Substitutions in a nanobody against ribosomal protein uL22

The target was the bacterial large ribosomal subunit protein uL22.

Target sequence: MEAKAIARYVRVSPRKARIVIDLIRGKSVPAAREILQFSDRAIAEVVAKTLNSAVANAENQHHVRPETLIVKAAFADEGPTLKRIRPRAKGSASRIRKRTSHITIIVAPREEA

Starting nanobody, numbered sequentially along the chain: QVQLVESGGGLVQAGGSLRLSCAASGYTSGIDLMGWFRQAPGKEREGVAAMIIRSGITLYADSVKGRFTISRDKGKNTVYLQMDSLKPEDTATYYCAAHVPYPYEPDKFHWGQGTQVTVSS

Predicted complex (target, then binder):
Amino acid sequence: MEAKAIARYVRVSPRKARIVIDLIRGKSVPAAREILQFSDRAIAEVVAKTLNSAVANAENQHHVRPETLIVKAAFADEGPTLKRIRPRAKGSASRIRKRTSHITIIVAPREEA
Amino acid sequence: QVQLVESGGGLVQAGGSLRLSCAASGYTSGIDLMGWFRQAPGKEREGVAAMIIRSGITLYADSVKGRFTISRDKGKNTVYLQMDSLKPEDTATYYCAAHVPYPYEPDKFHWGQGTQVTVSS
Repeated sequence: MEAKAIARYVRVSPRKARIVIDLIRGKSVPAAREILQFSDRAIAEVVAKTLNSAVANAENQHHVRPETLIVKAAFADEGPTLKRIRPRAKGSASRIRKRTSHITIIVAPREEA
Repeated sequence: QVQLVESGGGLVQAGGSLRLSCAASGYTSGIDLMGWFRQAPGKEREGVAAMIIRSGITLYADSVKGRFTISRDKGKNTVYLQMDSLKPEDTATYYCAAHVPYPYEPDKFHWGQGTQVTVSS
């Protein structure tokens, strides 16, 4: 049993997202929530919303309590690079590139050893 | 069992500084993260700063970035929180916390008793 949520087109680079995601991978849902309080607010909010969505999916689809769940998988894929052209004086233009990410979180009950 | 003892709290004027210490003892070999939370009366507990023990990477809440610094003694299970440019809104009970991952213990945080920090205007 497992439940998944994906946040697509997050305006954070995959590298920055992975720092936070690596901290919560393998942690219980309550522990992951505590860990997220230490992170950069923008990244932490997106990751927490994604985690909460995965937990809600697990509750709704499989009728499990959140405290029994762990973060079974968490990863960030590179999304599209957003490209903008800003007009500049004297007829030149510059490109602005913003990396995006797709963040996936999968929760499941802790398997017995 | 992990045991955590905080010290260094007190009363300080706004703009002042304090340094909190947290010593971990007992069964410390599995700690993967140590850090600080705080809770003001009538508010939810919030994270302040943390350190990933293996890598030394530090993490800060936005509200304290640039003012607070987490550090540790090498070779010891002691972390410190240097708090500079203190504001009245920093007034809270500060708790040291340590995370021990499965399988040594249930995957949860261990908490100290807390030390009071009061910042007067």

Every structure here was computed, and every effect came from comparing predicted interfaces rather than from measurement.

1. The first variant combined L59->I in CDR2 with Y102->H in CDR3. L59 had rested against the target's L23 and F38, and Y102 against its R110. Predicted binding after these substitutions was much weaker than for the starting design. The nanobody had no dependable placement, so new contacts could not be read. Isoleucine branches closer to the backbone and may have fitted the hydrophobic patch less well.

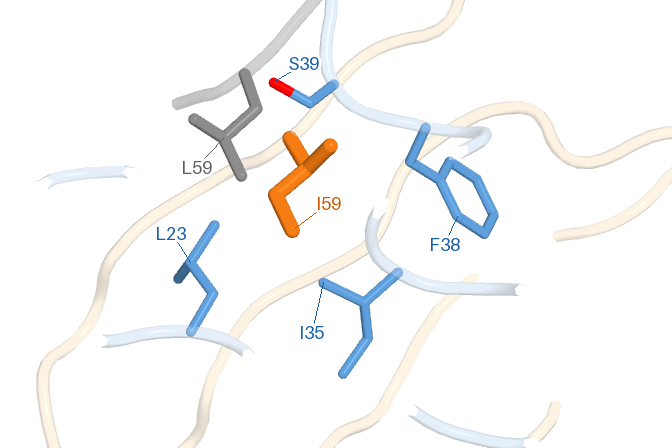
L59->I beside target L23, I35, F38 and S39, with the old side chain in gray, the new one in orange and target residues in blue. Here and below, any dashes link polar atoms that lie close in one sampled model; the text goes by what most predictions agree on, which may be fewer bonds.

2. Next came D107->R and F109->L, both in CDR3. D107 had touched target K27, hydrogen-bonded with S28 and formed a salt bridge with R110, while F109 lay on the helical A31, E34 and I35. The bottom line was far poorer predicted binding, with the docking left uncertain. Arginine probably suited those basic neighbors badly, and leucine offered the helix less surface.

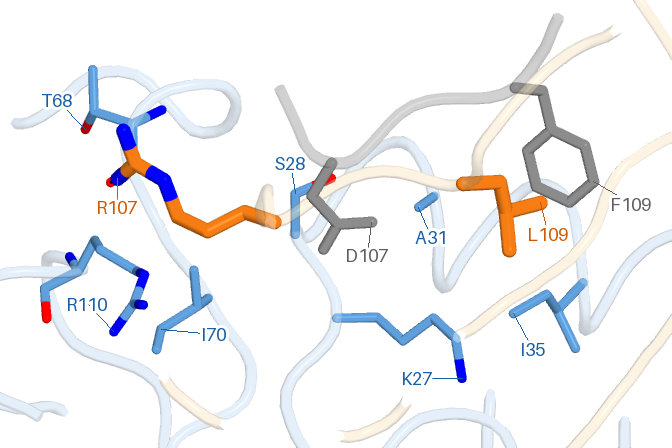
D107->R and F109->L near target K27, S28, A31, I35 and R110.

3. Y102->E and D107->Y changed two binder residues that met target R110, by packing and by charge respectively. Computed against the working design, still the original, the outcome was strongly negative. No reliable complex emerged. An acid at 102 apparently could not compensate for a bulky ring in the aspartate's place.

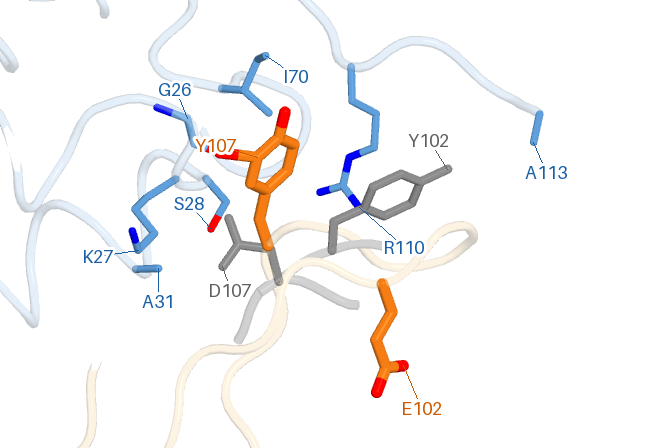
Y102->E and D107->Y near target K27, S28 and R110.

4. L59->Y and Y102->W enlarged the side chains lying on target L23 and F38 and on R110, respectively. Binding after this pair was predicted to be weaker, and the nanobody's position was unresolved. Crowding was a possible cause at either site.

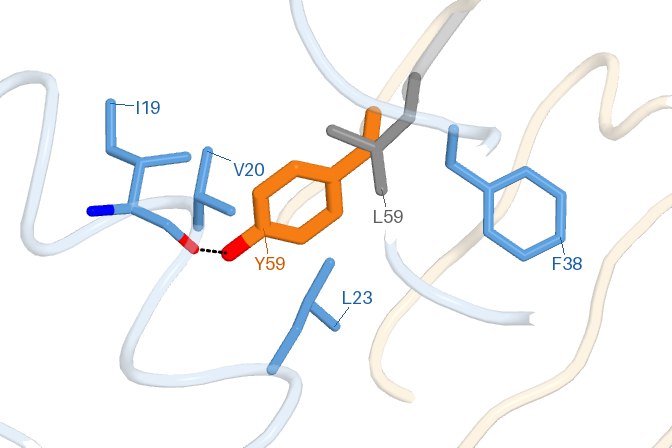
L59->Y with target I19, V20, L23 and F38.

5. This variant paired L33->I in CDR1 with H99->L in CDR3. L33 had only grazed target F38, and H99 had leaned on K27. The bottom line was improved predicted binding, and this became the working design. I33 now packed against target I35 and L99 stayed on K27, although binder D107 lost its contact with that lysine. Aliphatic side chains plausibly suited both I35 and the hydrocarbon stem of K27, but their contributions were not separated.

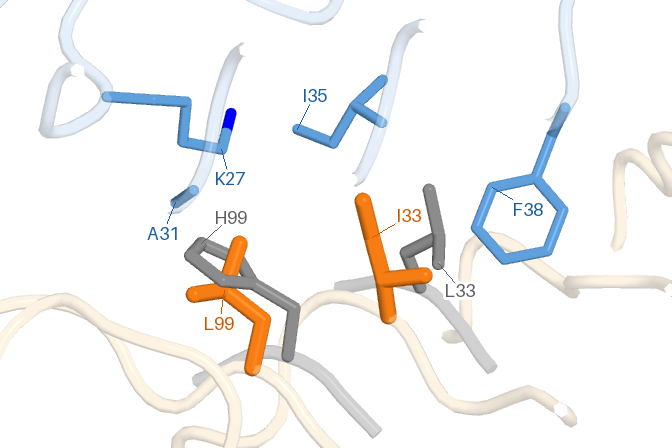
L33->I and H99->L with target K27, A31, I35 and F38.

6. D32->W replaced the CDR1 residue salt-bridged to target K27, and F109->M replaced the ring on E34 and I35. Set against the new working design, the computed outcome was sharply negative, with no trustworthy arrangement of the chains. Tryptophan may have been too bulky beside K27, and flexible methionine a poor stand-in for a flat ring.

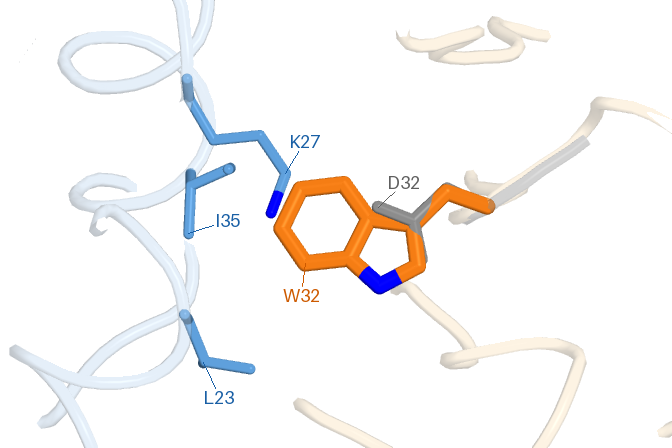
D32->W near target L23, K27 and I35, with the variant laid onto the earlier design's pose.

7. I33->L restored leucine at the position touching target I35, while R54->D changed a CDR2 residue with no consistent target contact. Modelled binding after these substitutions was weaker. L33 still reached I35 and D54 made a salt bridge with K27, but the nanobody shifted. Binder D32, I52 and I57 gained packing, whereas D32 lost its salt bridge, F37 left target E34, and G47 lost its hydrogen bond to Q37. The new charge pair may have drawn the binder away from its framework contacts.

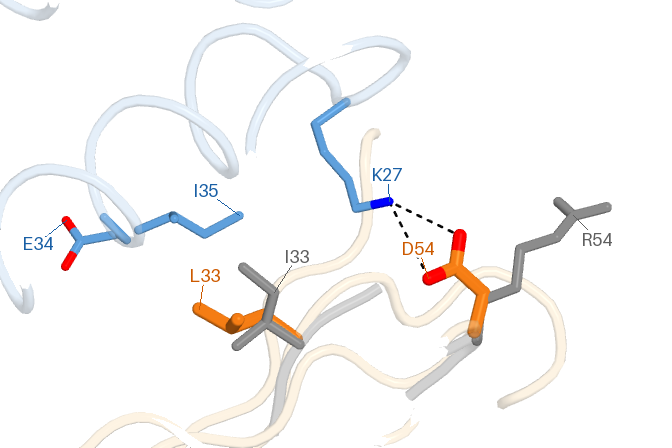
I33->L and R54->D with target K27, E34 and I35, the old binder laid onto the new pose.

8. D32->T took the charge from the partner of target K27, and F109->Y added a hydroxyl to the ring on E34 and I35. The prediction came down to much poorer binding, without a credible docking. Burying a hydroxyl against the helix could have been costly, though the change at 32 might equally have been responsible.

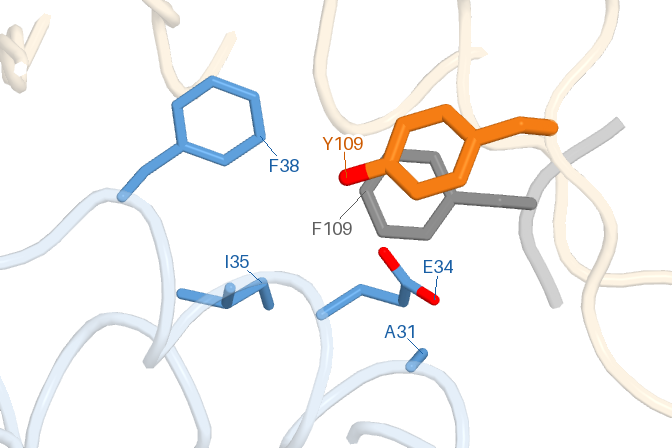
F109->Y against target A31, E34, I35 and F38.

9. D32->W, again replacing the salt bridge to target K27, came this time with A50->I in CDR2, where alanine had touched F38. Relative to the working design, the computed outcome was heavily negative, and the binding mode was undefined. Both substitutions added bulk, and a site where a methyl group already reached F38 probably had little room to spare.

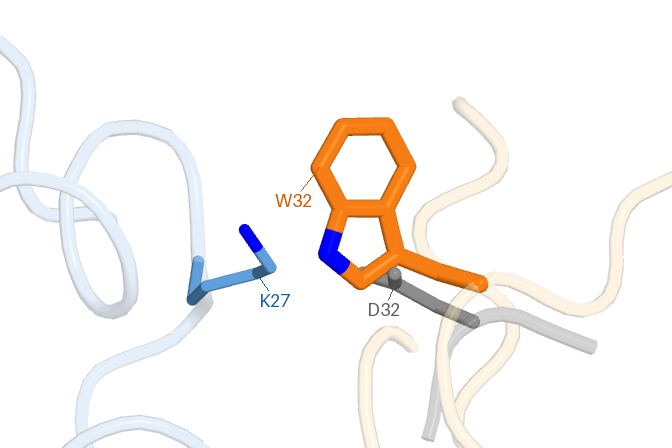
D32->W beside target K27.

10. D32->Y and L99->T altered the binder residues that met target K27 through charge and through packing. Binding afterwards was expected to be far weaker. No placement was reliable enough to inspect, but short, polar threonine would presumably have covered less of the lysine's stem, while tyrosine offered its tip no charge.

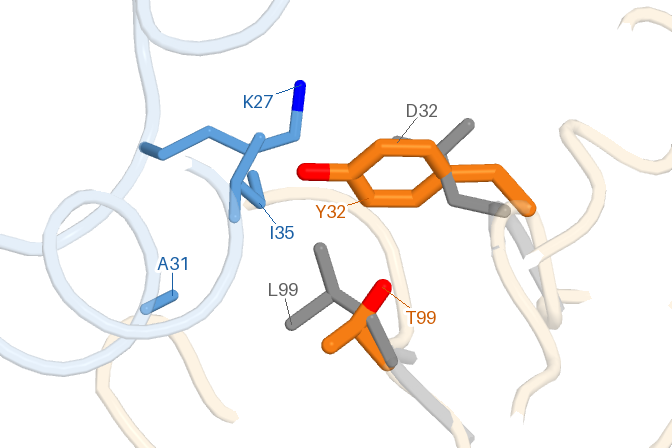
D32->Y and L99->T near target K27, A31 and I35, with the variant laid onto the earlier design's pose.

11. Y102->W enlarged the ring on target R110, and D107->G removed the side chain that bonded to S28 and paired with R110. The bottom line was much poorer predicted binding, with the complex unsettled. Glycine could make no side-chain hydrogen bonds and may have loosened CDR3, although the tryptophan could also have contributed.

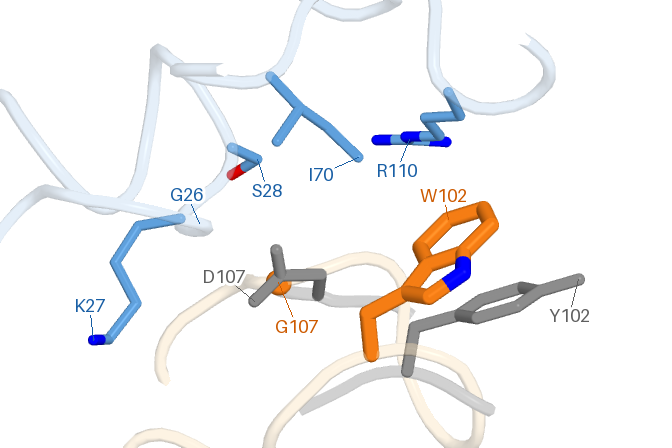
Y102->W and D107->G near target K27, S28 and R110.

12. At the same positions, Y102->T replaced the ring on target R110 and D107->N neutralized the partner of S28 and R110. Computed against the working design, the outcome was negative. T102 had no lasting contact. N107 kept a hydrogen bond to S28 through its own backbone, touched K27 and bonded to the backbone of G26, but the salt bridge was gone. Asparagine seemed to preserve only part of the aspartate's role.

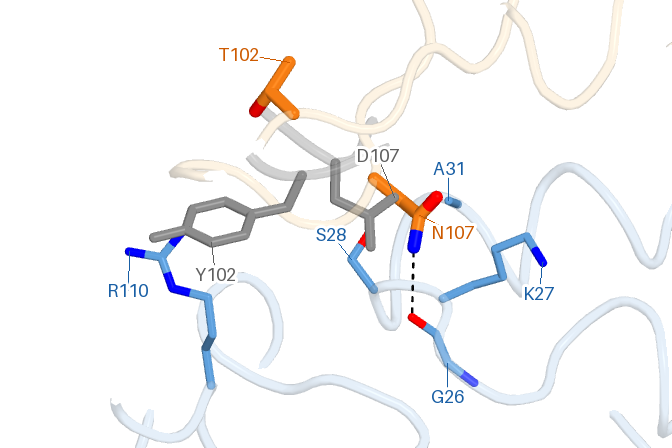
Y102->T and D107->N with target G26, K27, S28, A31 and R110.

13. D32->E lengthened the acid paired with target K27, and F109->W enlarged the ring on E34 and I35. Predicted binding after the pair was weaker. E32 retained the salt bridge, while W109 packed on E34 and F38 instead of I35. Binder D107 gained contact with K27 but lost the hydrogen bond from its backbone to S28, suggesting that the larger ring had nudged CDR3.

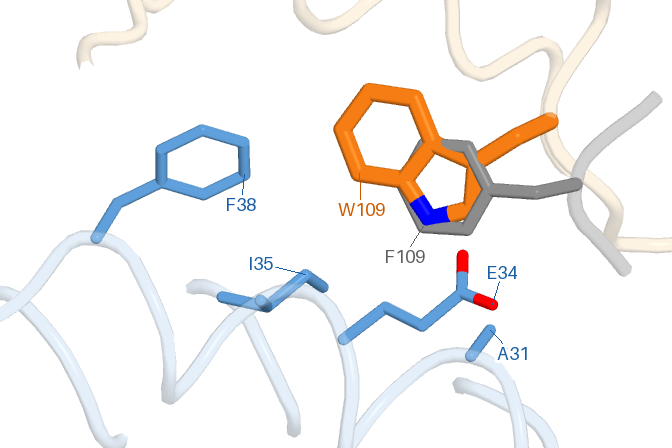
F109->W against target A31, E34, I35 and F38.

14. D32->N swapped the acid facing target K27 for an amide, and P103->R changed a CDR3 residue with no regular contact. The net result was poorer modelled binding. N32 only brushed K27, and R103 hardly reached R110. A charge pair had apparently been given up for little return, with a positive charge now near the target's arginine.

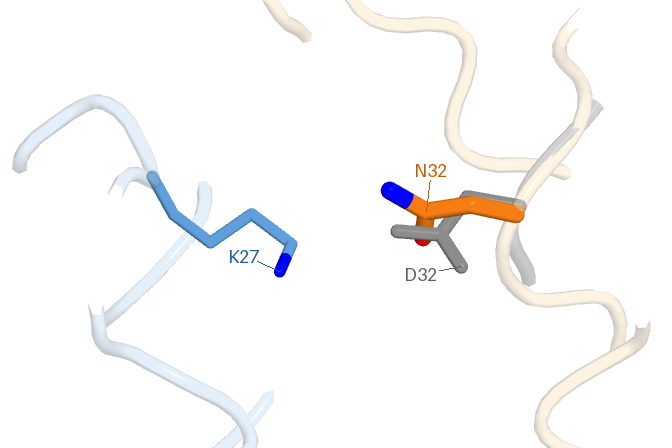
D32->N beside target K27.

15. I52->V shortened a CDR2 side chain resting on target L23, and P101->R changed a CDR3 residue that made no persistent contact. Compared with the working design, the computed outcome was positive, and both substitutions were carried forward. V52 only skimmed L23, and R101 still had no steady partner. Elsewhere, binder L99 reached target A31 and the backbone of P103 bonded to R110. Y102 stopped packing on R110, and the D32 and D107 salt bridges disappeared. Removing a proline may have let CDR3 resettle, but the contacts did not clearly explain the gain.

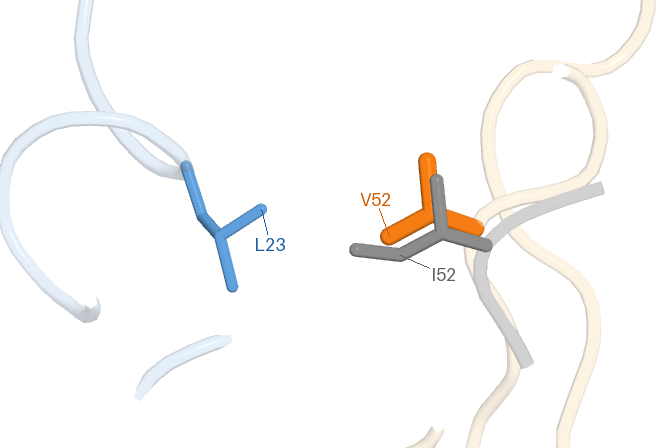
I52->V beside target L23.

16. D107->H replaced the residue hydrogen-bonded to target S28, and F109->W the ring on A31, E34 and I35. Binding was predicted to be much weaker than for the updated working design. W109 kept those neighbors, added F38 and bonded to the backbone of A31, while H107 merely grazed A31. Binder P106 met R110, but L99 left A31 and P103 lost its bond to R110. Broader packing apparently could not offset the lost hydrogen bonds.

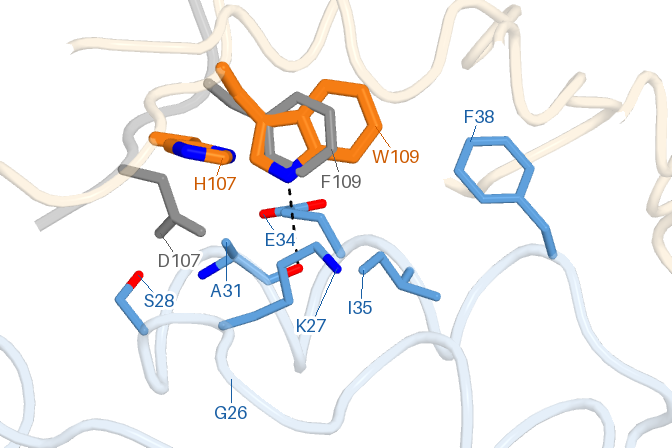
D107->H and F109->W with target K27, S28, A31, E34, I35 and F38.

17. V52->I restored isoleucine where valine had lightly touched target L23, and F109->M replaced the ring on A31, E34 and I35. The bottom line was far poorer predicted binding, with no convincing placement. As in variant 6, methionine may have covered the helix inadequately, though it was not tested alone.

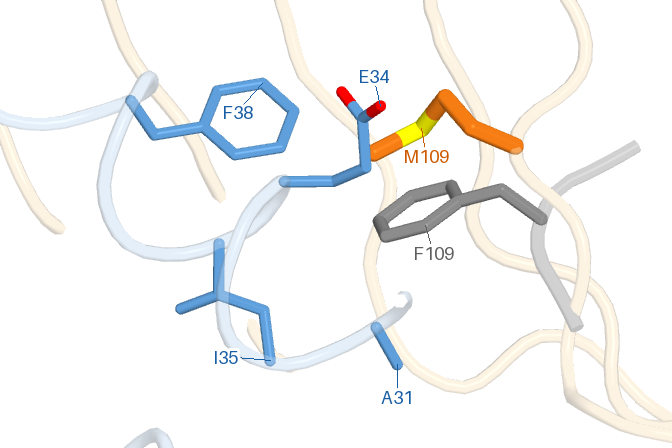
F109->M with target A31, E34, I35 and F38.

18. A50->R and V52->I enlarged two CDR2 residues, the first in contact with target F38 and the second just reaching L23. Against the working design, the computed outcome was strongly negative, and the docking was indeterminate. A long, charged arginine probably fitted badly against this hydrophobic surface.

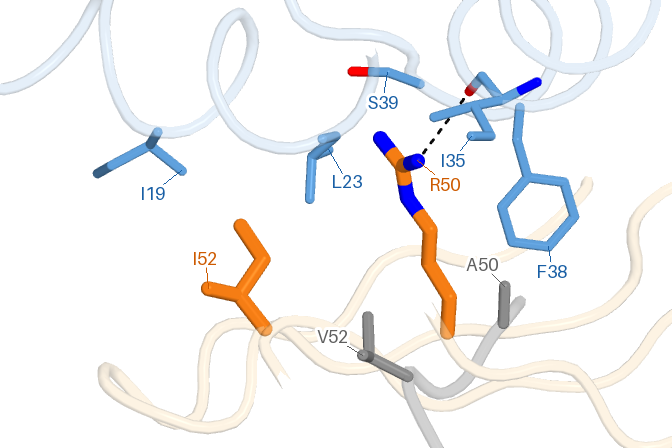
A50->R and V52->I near target I19, L23, I35, F38 and S39.

19. A50->G and V52->A shrank those same residues facing target F38 and L23. Predicted binding after these substitutions was stronger, and both were kept. G50 and A52 made only faint contact with F38 and L23, so direct packing did not explain the gain. Less bulk may have let the surrounding surface sit closer, which would also fit the losses when position 50 was enlarged.

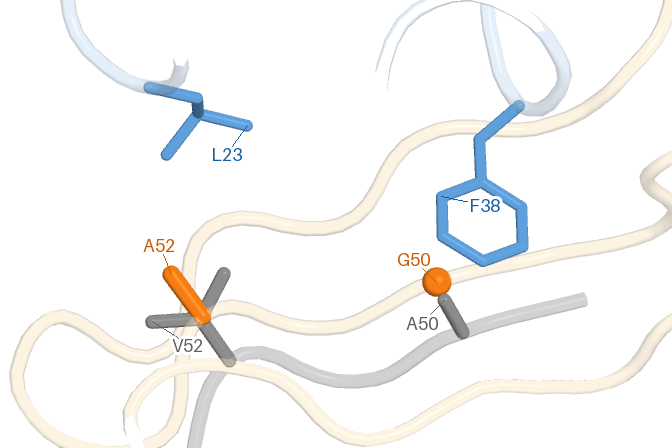
A50->G and V52->A with target L23 and F38.

Variant 19 was the best design overall, with a confidently modelled interface and far better predicted binding than the start. It carried L33->I, A50->G, I52->A, H99->L and P101->R.

Final sequence: QVQLVESGGGLVQAGGSLRLSCAASGYTSGIDIMGWFRQAPGKEREGVAGMAIRSGITLYADSVKGRFTISRDKGKNTVYLQMDSLKPEDTATYYCAALVRYPYEPDKFHWGQGTQVTVSS

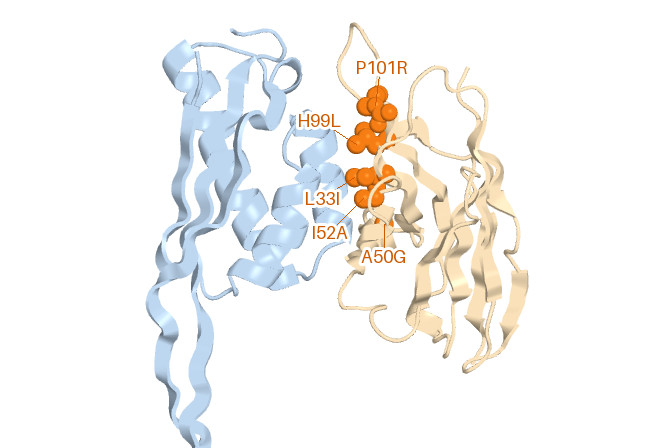
The final complex, with the target in pale blue, the binder in pale orange and side chains that differ from the start as orange spheres.

For this target, the predictions favored hydrophobic cover over the helical surface. Binder F109 lay on A31, E34 and I35, I33 on I35, L59 on L23 and F38, and L99 on K27 and A31. The framework, never varied, supplied much of the rest. F37 packed on target E34, Q37 and F38, W111 touched E34, and R45 and K65 paired with E34 and D40. The backbones of G47, Y60 and A61 bonded to Q37 or F38.

At the target's loops, the predictions favored small polar side chains and backbone hydrogen bonds. Binder D32 sat against K27, D107 bonded to S28, and the backbones of Y102, P103 and E105 met R110. Neither aspartate retained its salt bridge, so size and hydrogen bonding may have mattered as much as charge.

The predictions also favored very small residues at binder positions 50 and 52. They argued against bulk or charge at 50, and against replacing D32, L59, Y102, D107 or F109, even with close relatives. Because every variant carried paired substitutions, these preferences remained inferences from combinations.